Q: A tyrosine on a helix of the phosphate regulon transcriptional regulatory protein PhoB, from Ascidiaceihabitans, sits among leucines in the site addressed by a 71-residue minibinder.

The target sequence is: MARILVLEDNWVFSNLICTSLAEHGHETKACVDASSALAAFKSERFDLVIADIIIRKDGVPVADGGYSLISNIKTIKEAQRRYIPIIAISGSVHNEGMQYLLVTAKGLGADVAMAKPFAPHQLIAQIETLLADAPD

The starting binder is: EKKRKIKRMKKTLREFIKTYEDFKKIVIKEQKESKGTDKEKKLLKDMKFILRILLHAVQLYQKRLNAVINS

Structure prediction before any mutation:
């Protein structure tokens, strides 16, 4: 049983993720932009963060995106010495470019980076592995 | 410990810059080889979008490094 922060601007995919997580006994908080997700992270306790790298507003990518959230959370969790794994996710617009995005997300602070599309069970498996690695 | 962290962060920043530059070379090559079809225009648009996101990561990490240096 974990409380999971989800940054995803696509409501269909966000709902799919959150529904799948609820079916596995997890609680979710969904946000559509990095600013609201960071505010939630600061005001509530979370066990894991899922962040879509590319966040759009009116169809246009914004600087207030997944990279911003990942970088800020990495700094905060280090200062507080908290174990909060971060999963970065990204949809493919170009296969080779996607790999560059995923590698960079890990450098910014993501523990796992996953390319969309993936089956919900693949995401659940990664979450459960990361939560099982939590120190006592 | 601060000096060791700064050294490690500078190495990570260089890796982000190299990642950005490596993909930029791919975008430039694709642009030079483009025949201007609608498919090729969309591909270039998507690649340039990724390049912009990679540049943003460099900028984010630079700010993070500067904050550590100035702390």
């Amino acid at each position: 049983m974990a409380r999971i922060l989800v940054l995803e601007d696509n409501w269909v995919f966000s709902n799919l993720i959150c529904t799948s997580l609820a079916e596995h006994g997890h609680e979710t908080k969904a946000c559509v932009d990095a600013s609201s997700a960071l505010a939630a992270f600061k005001s509530e306790r979370f066990d894991l963060v899922i962040a879509d790298i590319i966040i759009r507003k009116d169809g246009v990518p914004v600087a207030d995106g997944g990279y911003s959230l990942i970088s800020n959370i990495k700094t905060i969790k280090e200062a507080q010495r908290r174990y909060i794994p971060i999963i970065a996710i990204s949809g493919s617009v170009h296969n080779e470019g996607m790999q560059y995005l995923l590698v960079t997300a890990k450098g910014l602070g993501a523990d796992v980076a996953m390319a969309k599309p993936f089956a919900p069970h693949q995401l659940i498996a990664q979450i459960e592995t990361l939560l099982a690695d939590a120190p006592d | 410990e601060k000096k060791r962290k700064i050294k490690r962060m500078k190495k990570t920043l260089r890796e982000f810059i190299k990642t950005y530059e490596d993909f930029k070379k791919i975008v430039i090559k694709e642009q030079k080889e483009s025949k201007g079809t609608d498919k090729e225009k969309k591909l270039l648009k998507d690649m340039k979008f990724i390049l912009r996101i990679l540049l943003h990561a460099v900028q984010l990490y630079q700010k993070r490094l500067n904050a550590v240096i100035n702390s």

How do they meet?

A: Two binder helices cover a patch around that tyrosine, the target's Tyr100. All structures here are computed, and each effect on binding reflects a structure prediction model's assessment of the interface, not a measurement.

Q: What does the binder mutant p.Tyr20Trp + p.Arg64Met do?

A: Tyr20 has no steady target contact, while Arg64 hydrogen-bonds to the target's Ser71 and Leu108 backbone. Predicted affinity is about the same, so the start remains the parent sequence, the best so far and the basis for comparison. Trp20 finds no partner and Met64 rests against Ser71, suggesting that those hydrogen bonds are dispensable.

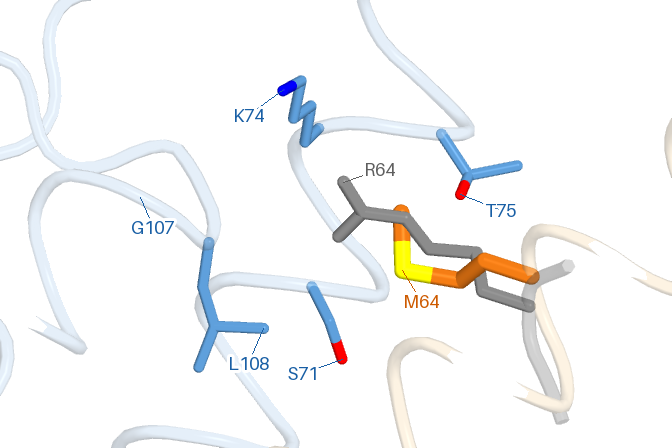
Binder p.Arg64Met is shown with the old side chain gray, the new one orange, and target Ser71, Lys74, Thr75 and Leu108 blue. The close-ups each come from a single predicted structure, whose polar contacts are dashed; the text counts only contacts that most of the models share.

Q: And p.Lys32Arg?

A: Lys32, on the first helix, makes no lasting contact with the target. Computed binding is essentially unchanged. Arginine keeps the charge and also stays out of the interface.

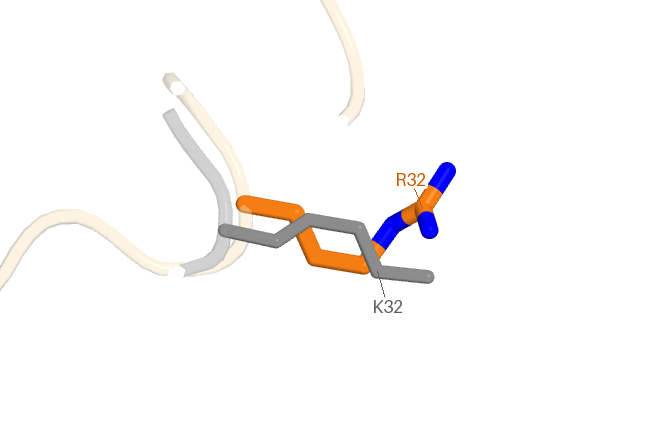
Binder p.Lys32Arg has no target residue near enough to draw.

Q: What about p.Phe23Ile?

A: Phe23, on the first helix, lies against target His94, Gly97 and Tyr100. The mutant is predicted to bind worse. Isoleucine reaches only Tyr100, and the binder's Ile26 and Met47 lose their contacts too. The broad ring probably fills a space that isoleucine cannot span.

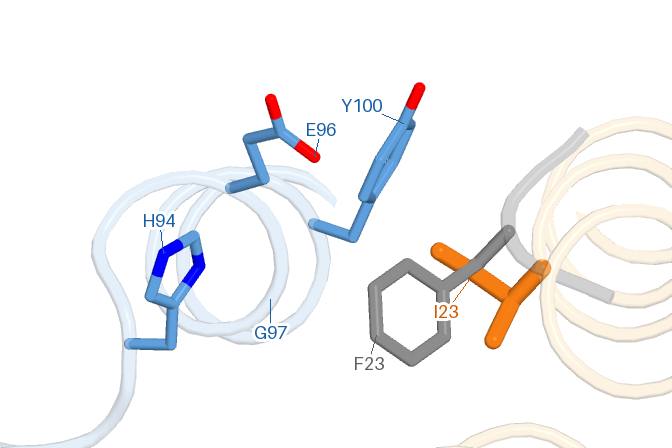
Binder p.Phe23Ile appears with target His94, Gly97 and Tyr100.

Q: How does p.Ile26Leu + p.Leu43Lys fare?

A: Ile26 touches target Tyr100, and Leu43, on the second helix, touches target His94. Predicted affinity is higher, and this becomes the parent sequence. Leu26 keeps Tyr100 and adds target Glu96, while Lys43 still leans on His94. Leucine may fit more closely, or lysine may suit the nearby acidic Glu96, but neither mutation can be credited alone.

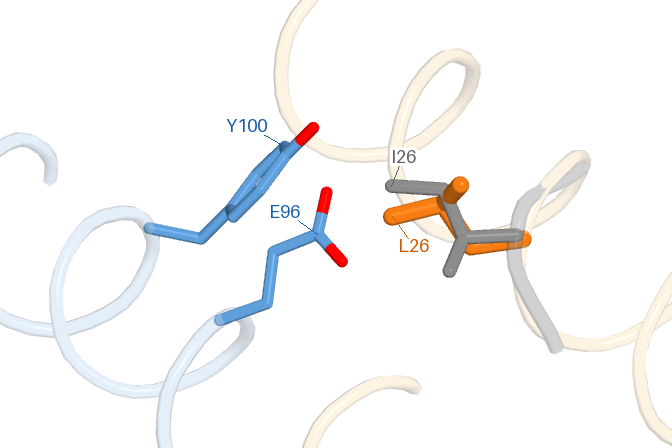
Binder p.Ile26Leu is drawn beside target Glu96 and Tyr100.

Q: What happens with p.Ile50Val + p.Ala57Val?

A: On the second helix, Ile50 contacts target Val93, His94, Gly97 and Leu101, and Ala57 contacts target Tyr67. Computed binding goes down. Val50 keeps only Gly97 and Leu101. Val57 adds target Thr104 and Leu108, but the binder's Leu54 parts from Leu101 and Thr104. Lost packing at one position, crowding at the other, or both could be responsible.

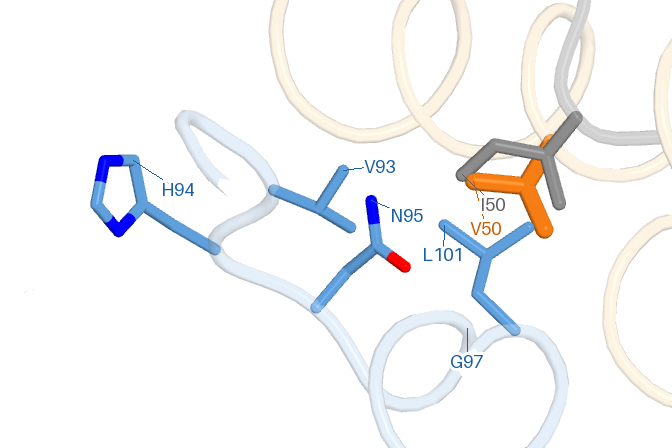
Binder p.Ile50Val is shown with target Val93, His94, Gly97 and Leu101.

Q: And p.Arg64Val alone?

A: Arg64, late in the second helix, has its hydrogen bonds to target Ser71 and Leu108. The mutant is predicted to bind about as well, and is not kept. Valine only grazes target Ser71 and Thr75, so the bonds appear to add little, perhaps because water satisfies these groups just as well.

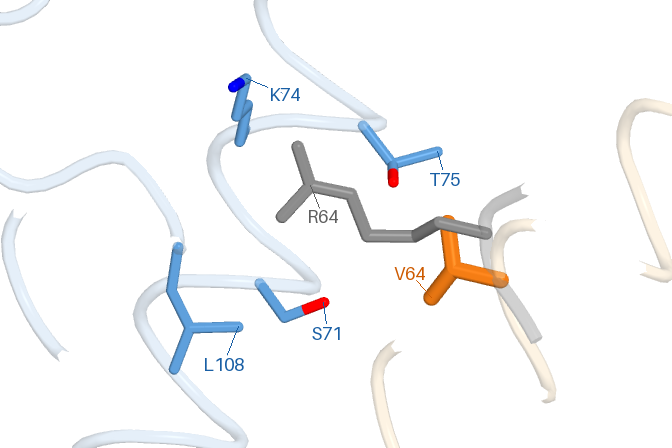
Binder p.Arg64Val appears with target Ser71, Lys74, Thr75 and Leu108.

Q: What comes of p.Asp22Ala + p.Leu54Lys?

A: Asp22 just brushes target Tyr100, whereas Leu54, midway along the second helix, sits against target Tyr100, Leu101 and Thr104. Predicted affinity is far lower. Ala22 has no steady contact, Lys54 retains only Tyr100, and packing on the target's Val93 and His94 thins out. A new salt bridge from binder Lys5 to target Glu78 does not compensate. The likeliest cause is a charge placed in a hydrophobic patch, though the pair does not isolate it.

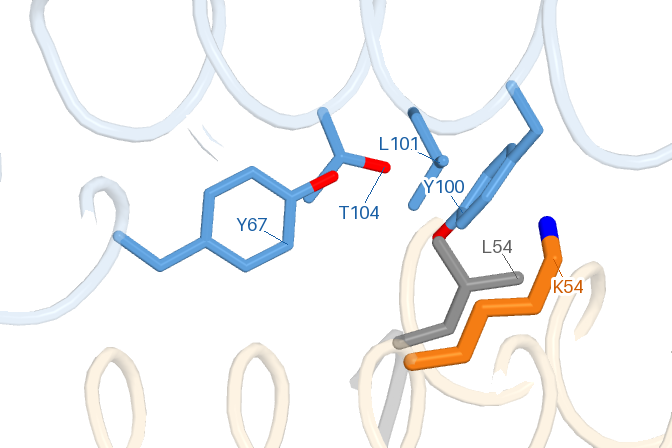
Binder p.Leu54Lys is drawn among target Tyr67, Tyr100, Leu101 and Thr104.

Q: How about p.Phe16Asn + p.Ala57Leu?

A: Phe16, on the first helix, covers target Thr104, Gly107 and Leu108, and Ala57 meets target Tyr67. This mutant is predicted to bind far worse. It cannot be placed reliably on the target, so its contacts are unknown. Asparagine gives up a nonpolar surface and leucine may be too bulky; either could do the damage.

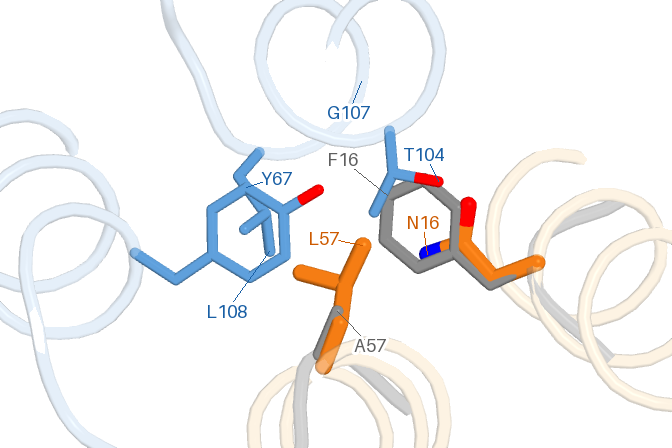
Binder p.Phe16Asn + p.Ala57Leu is laid onto the parent sequence's pose, with target Tyr67, Thr104, Gly107 and Leu108.

Q: What does p.Thr19Val + p.Arg64Glu do?

A: Thr19, on the first helix, touches target Tyr100, and Arg64 bonds to target Ser71 and Leu108. The pair is expected to reduce affinity. Val19 still touches Tyr100, and Glu64 keeps only the Ser71 bond. Since methionine and valine are tolerated at 64, a negative charge there may be the problem, or else the loss of the Thr19 hydroxyl.

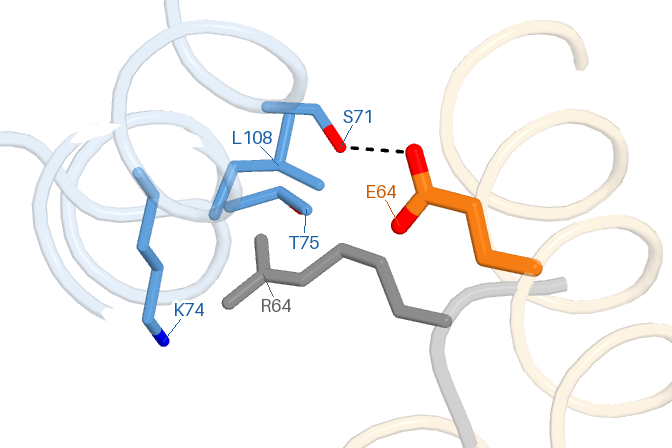
Binder p.Arg64Glu is shown with target Ser71, Lys74, Thr75 and Leu108.

Q: And p.Phe49Arg + p.Arg64Lys?

A: Phe49, on the second helix, rests on target Ile54, Pro61 and Val62, and Arg64 has the same bonds as before. Computed binding holds roughly level, so the parent sequence stays. Arg49 keeps Pro61 but approaches the like-charged target Arg56, and Lys64 hydrogen-bonds to target Thr75. Both positions seem forgiving, although opposing effects could cancel.

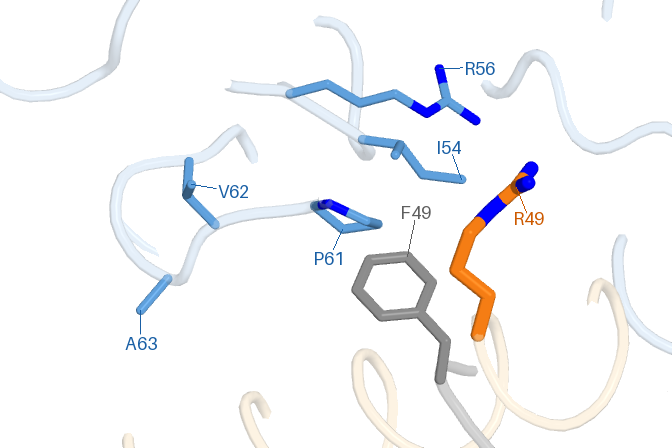
Binder p.Phe49Arg appears with target Ile54, Arg56, Pro61 and Val62.

Q: What about p.Ile53Met?

A: The binder's Ile53, on the second helix, contacts target Ile54, Ala63, Tyr67 and Leu101. This mutation is expected to enhance affinity and joins the parent sequence. Methionine keeps Tyr67 and Leu101 and trades the others for the target's own Ile53. It may settle more comfortably into this hydrophobic spot, but the contacts give no clear explanation.

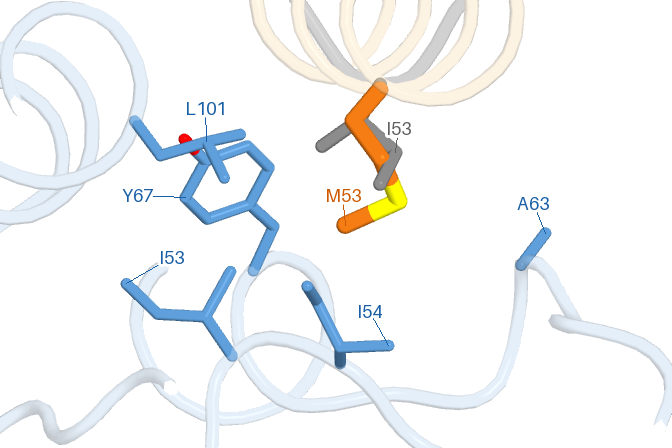
Binder p.Ile53Met is drawn with target Ile53, Ile54, Ala63, Tyr67 and Leu101.

Q: And p.Met53Val at the same position?

A: Met53 touches target Ile53, Tyr67 and Leu101. Predicted affinity hardly moves, and methionine stays. Valine holds just Tyr67 and Leu101, which suggests that neither long reach nor an unbranched chain is required.

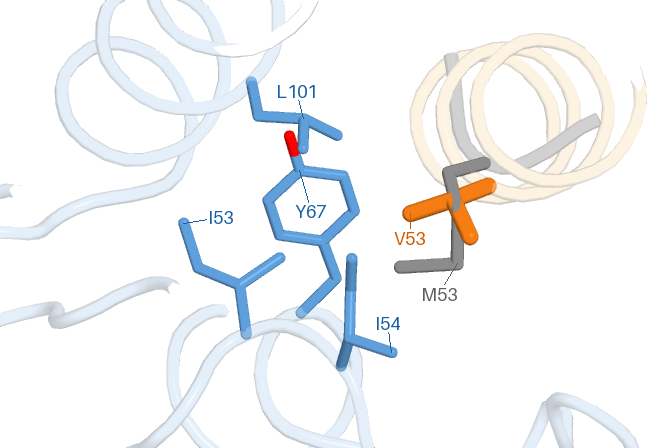
Binder p.Met53Val is shown with target Ile53, Ile54, Tyr67 and Leu101.

Q: How does p.Lys43Thr + p.Ile50Asn fare?

A: Lys43 leans on target His94, and Ile50 on target Val93, His94, Gly97 and Leu101. The mutant is predicted to bind worse. Thr43 loses touch with the target, and Asn50 keeps only Leu101. The shorter, polar side chains probably leave the His94 loop poorly covered, though their shares cannot be separated.

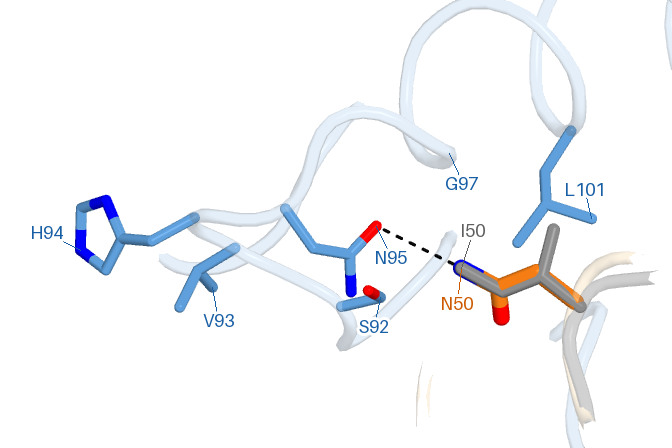
Binder p.Ile50Asn appears with target Val93, His94, Gly97 and Leu101.

Q: What happens with p.Asp46Thr?

A: Asp46, on the second helix, touches target Val93. No real change in affinity is expected, and aspartate stays. Threonine merely skims target Asn95, so the Val93 contact seems to matter little.

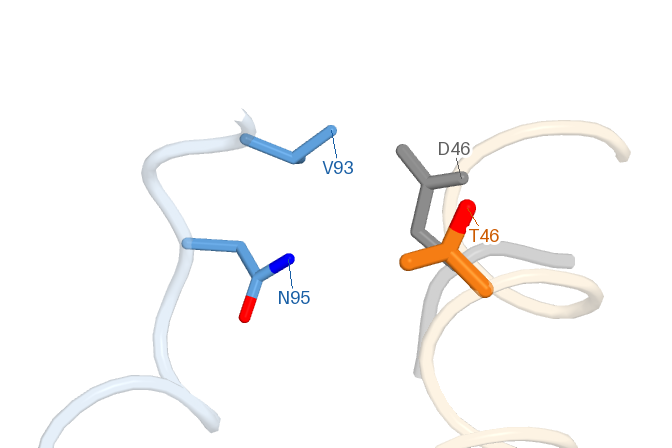
Binder p.Asp46Thr is drawn beside target Val93 and Asn95.

Q: What about p.Phe16Leu + p.Met53Leu?

A: Phe16 covers target Thr104, Gly107 and Leu108, and Met53 meets target Ile53, Tyr67 and Leu101. Computed binding goes up, and both mutations enter the parent sequence. Leu16 keeps Thr104 and Gly107, and the binder's Thr12 now reaches Gly107 as well. Leu53 sits against target Ile54, Tyr67 and Leu101. The leucines may let the helices seat more closely while staying hydrophobic, but either could supply the gain.

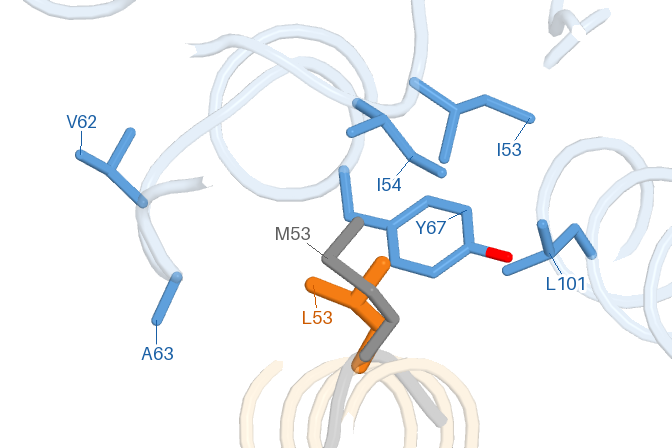
Binder p.Met53Leu is shown with target Ile53, Ile54, Tyr67 and Leu101.

Q: And p.Asp46Thr in this background?

A: Asp46 still touches target Val93. Predicted affinity is again about the same, and the mutation is not kept. Threonine lightly brushes target Val93 and His94, consistent with a tolerant position at the rim.

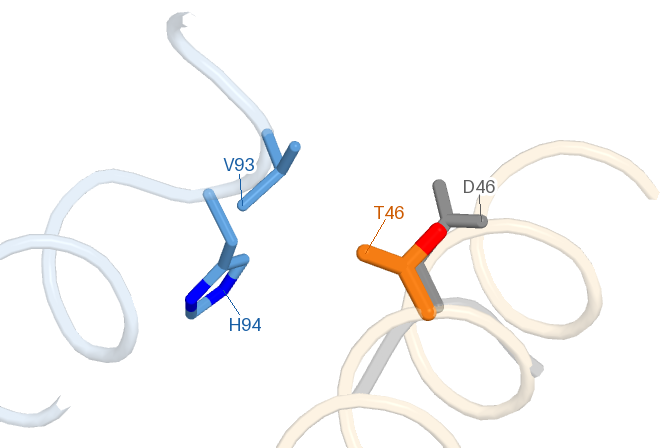
Binder p.Asp46Thr appears beside target Val93 and His94.

Q: What does p.Ala57Ile do?

A: Ala57 now lies against target Tyr67 and Leu108. Computed binding goes down sharply. Isoleucine touches the same residues, but distant contacts shift: binder Thr12 leaves target Gly107, binder Asp46 leaves target Val93, and binder Lys43 moves from the target's His94 to its Asn95 and a salt bridge with its Glu96. The added bulk probably wedges the binder out of position, which also fits the mutants carrying valine or leucine here.

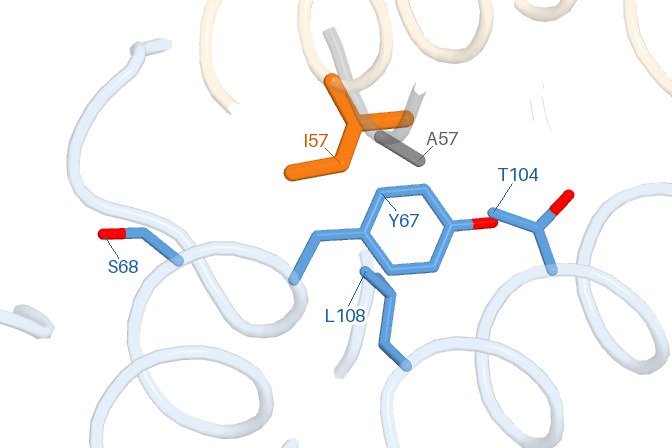
Binder p.Ala57Ile is drawn with target Tyr67, Ser68, Thr104 and Leu108.

Q: Which design is best overall?

A: The one carrying p.Phe16Leu + p.Ile26Leu + p.Leu43Lys + p.Ile53Leu relative to the start. It is predicted to bind far better than the start, with a confidently modelled interface.

Its sequence is: EKKRKIKRMKKTLRELIKTYEDFKKLVIKEQKESKGTDKEKKKLKDMKFILRLLLHAVQLYQKRLNAVINS

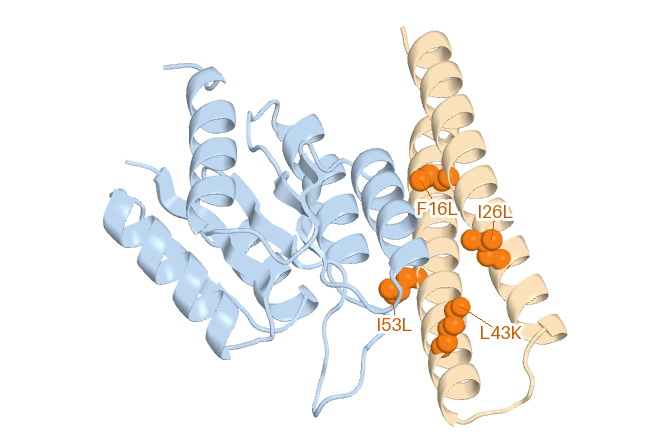
The whole final complex shows the target in pale blue, the binder in pale orange, and side chains that differ from the start as orange spheres.

Q: So what does this target want from a binder?

A: The predictions favor a closely fitted hydrophobic face over the target's Tyr67, Gly97, Tyr100, Leu101 and Thr104. On the binder, that means an aromatic ring at 23, a nonpolar side chain such as leucine or methionine at 53, and a small alanine at 57. Paired mutations also support isoleucine at 50, leucines at 16, 26 and 54, and lysine at 43. Binder positions 20, 32, 46 and 49 accept the replacements tried, and 64 can do without its hydrogen bonds.

The predictions most clearly disfavor bulk at 57 and trading the ring at 23 for isoleucine. With less certainty, because these changes come in pairs, they also argue against a charge at 54, asparagine at 16, a smaller or polar residue at 50, and glutamate at 64 together with valine at 19.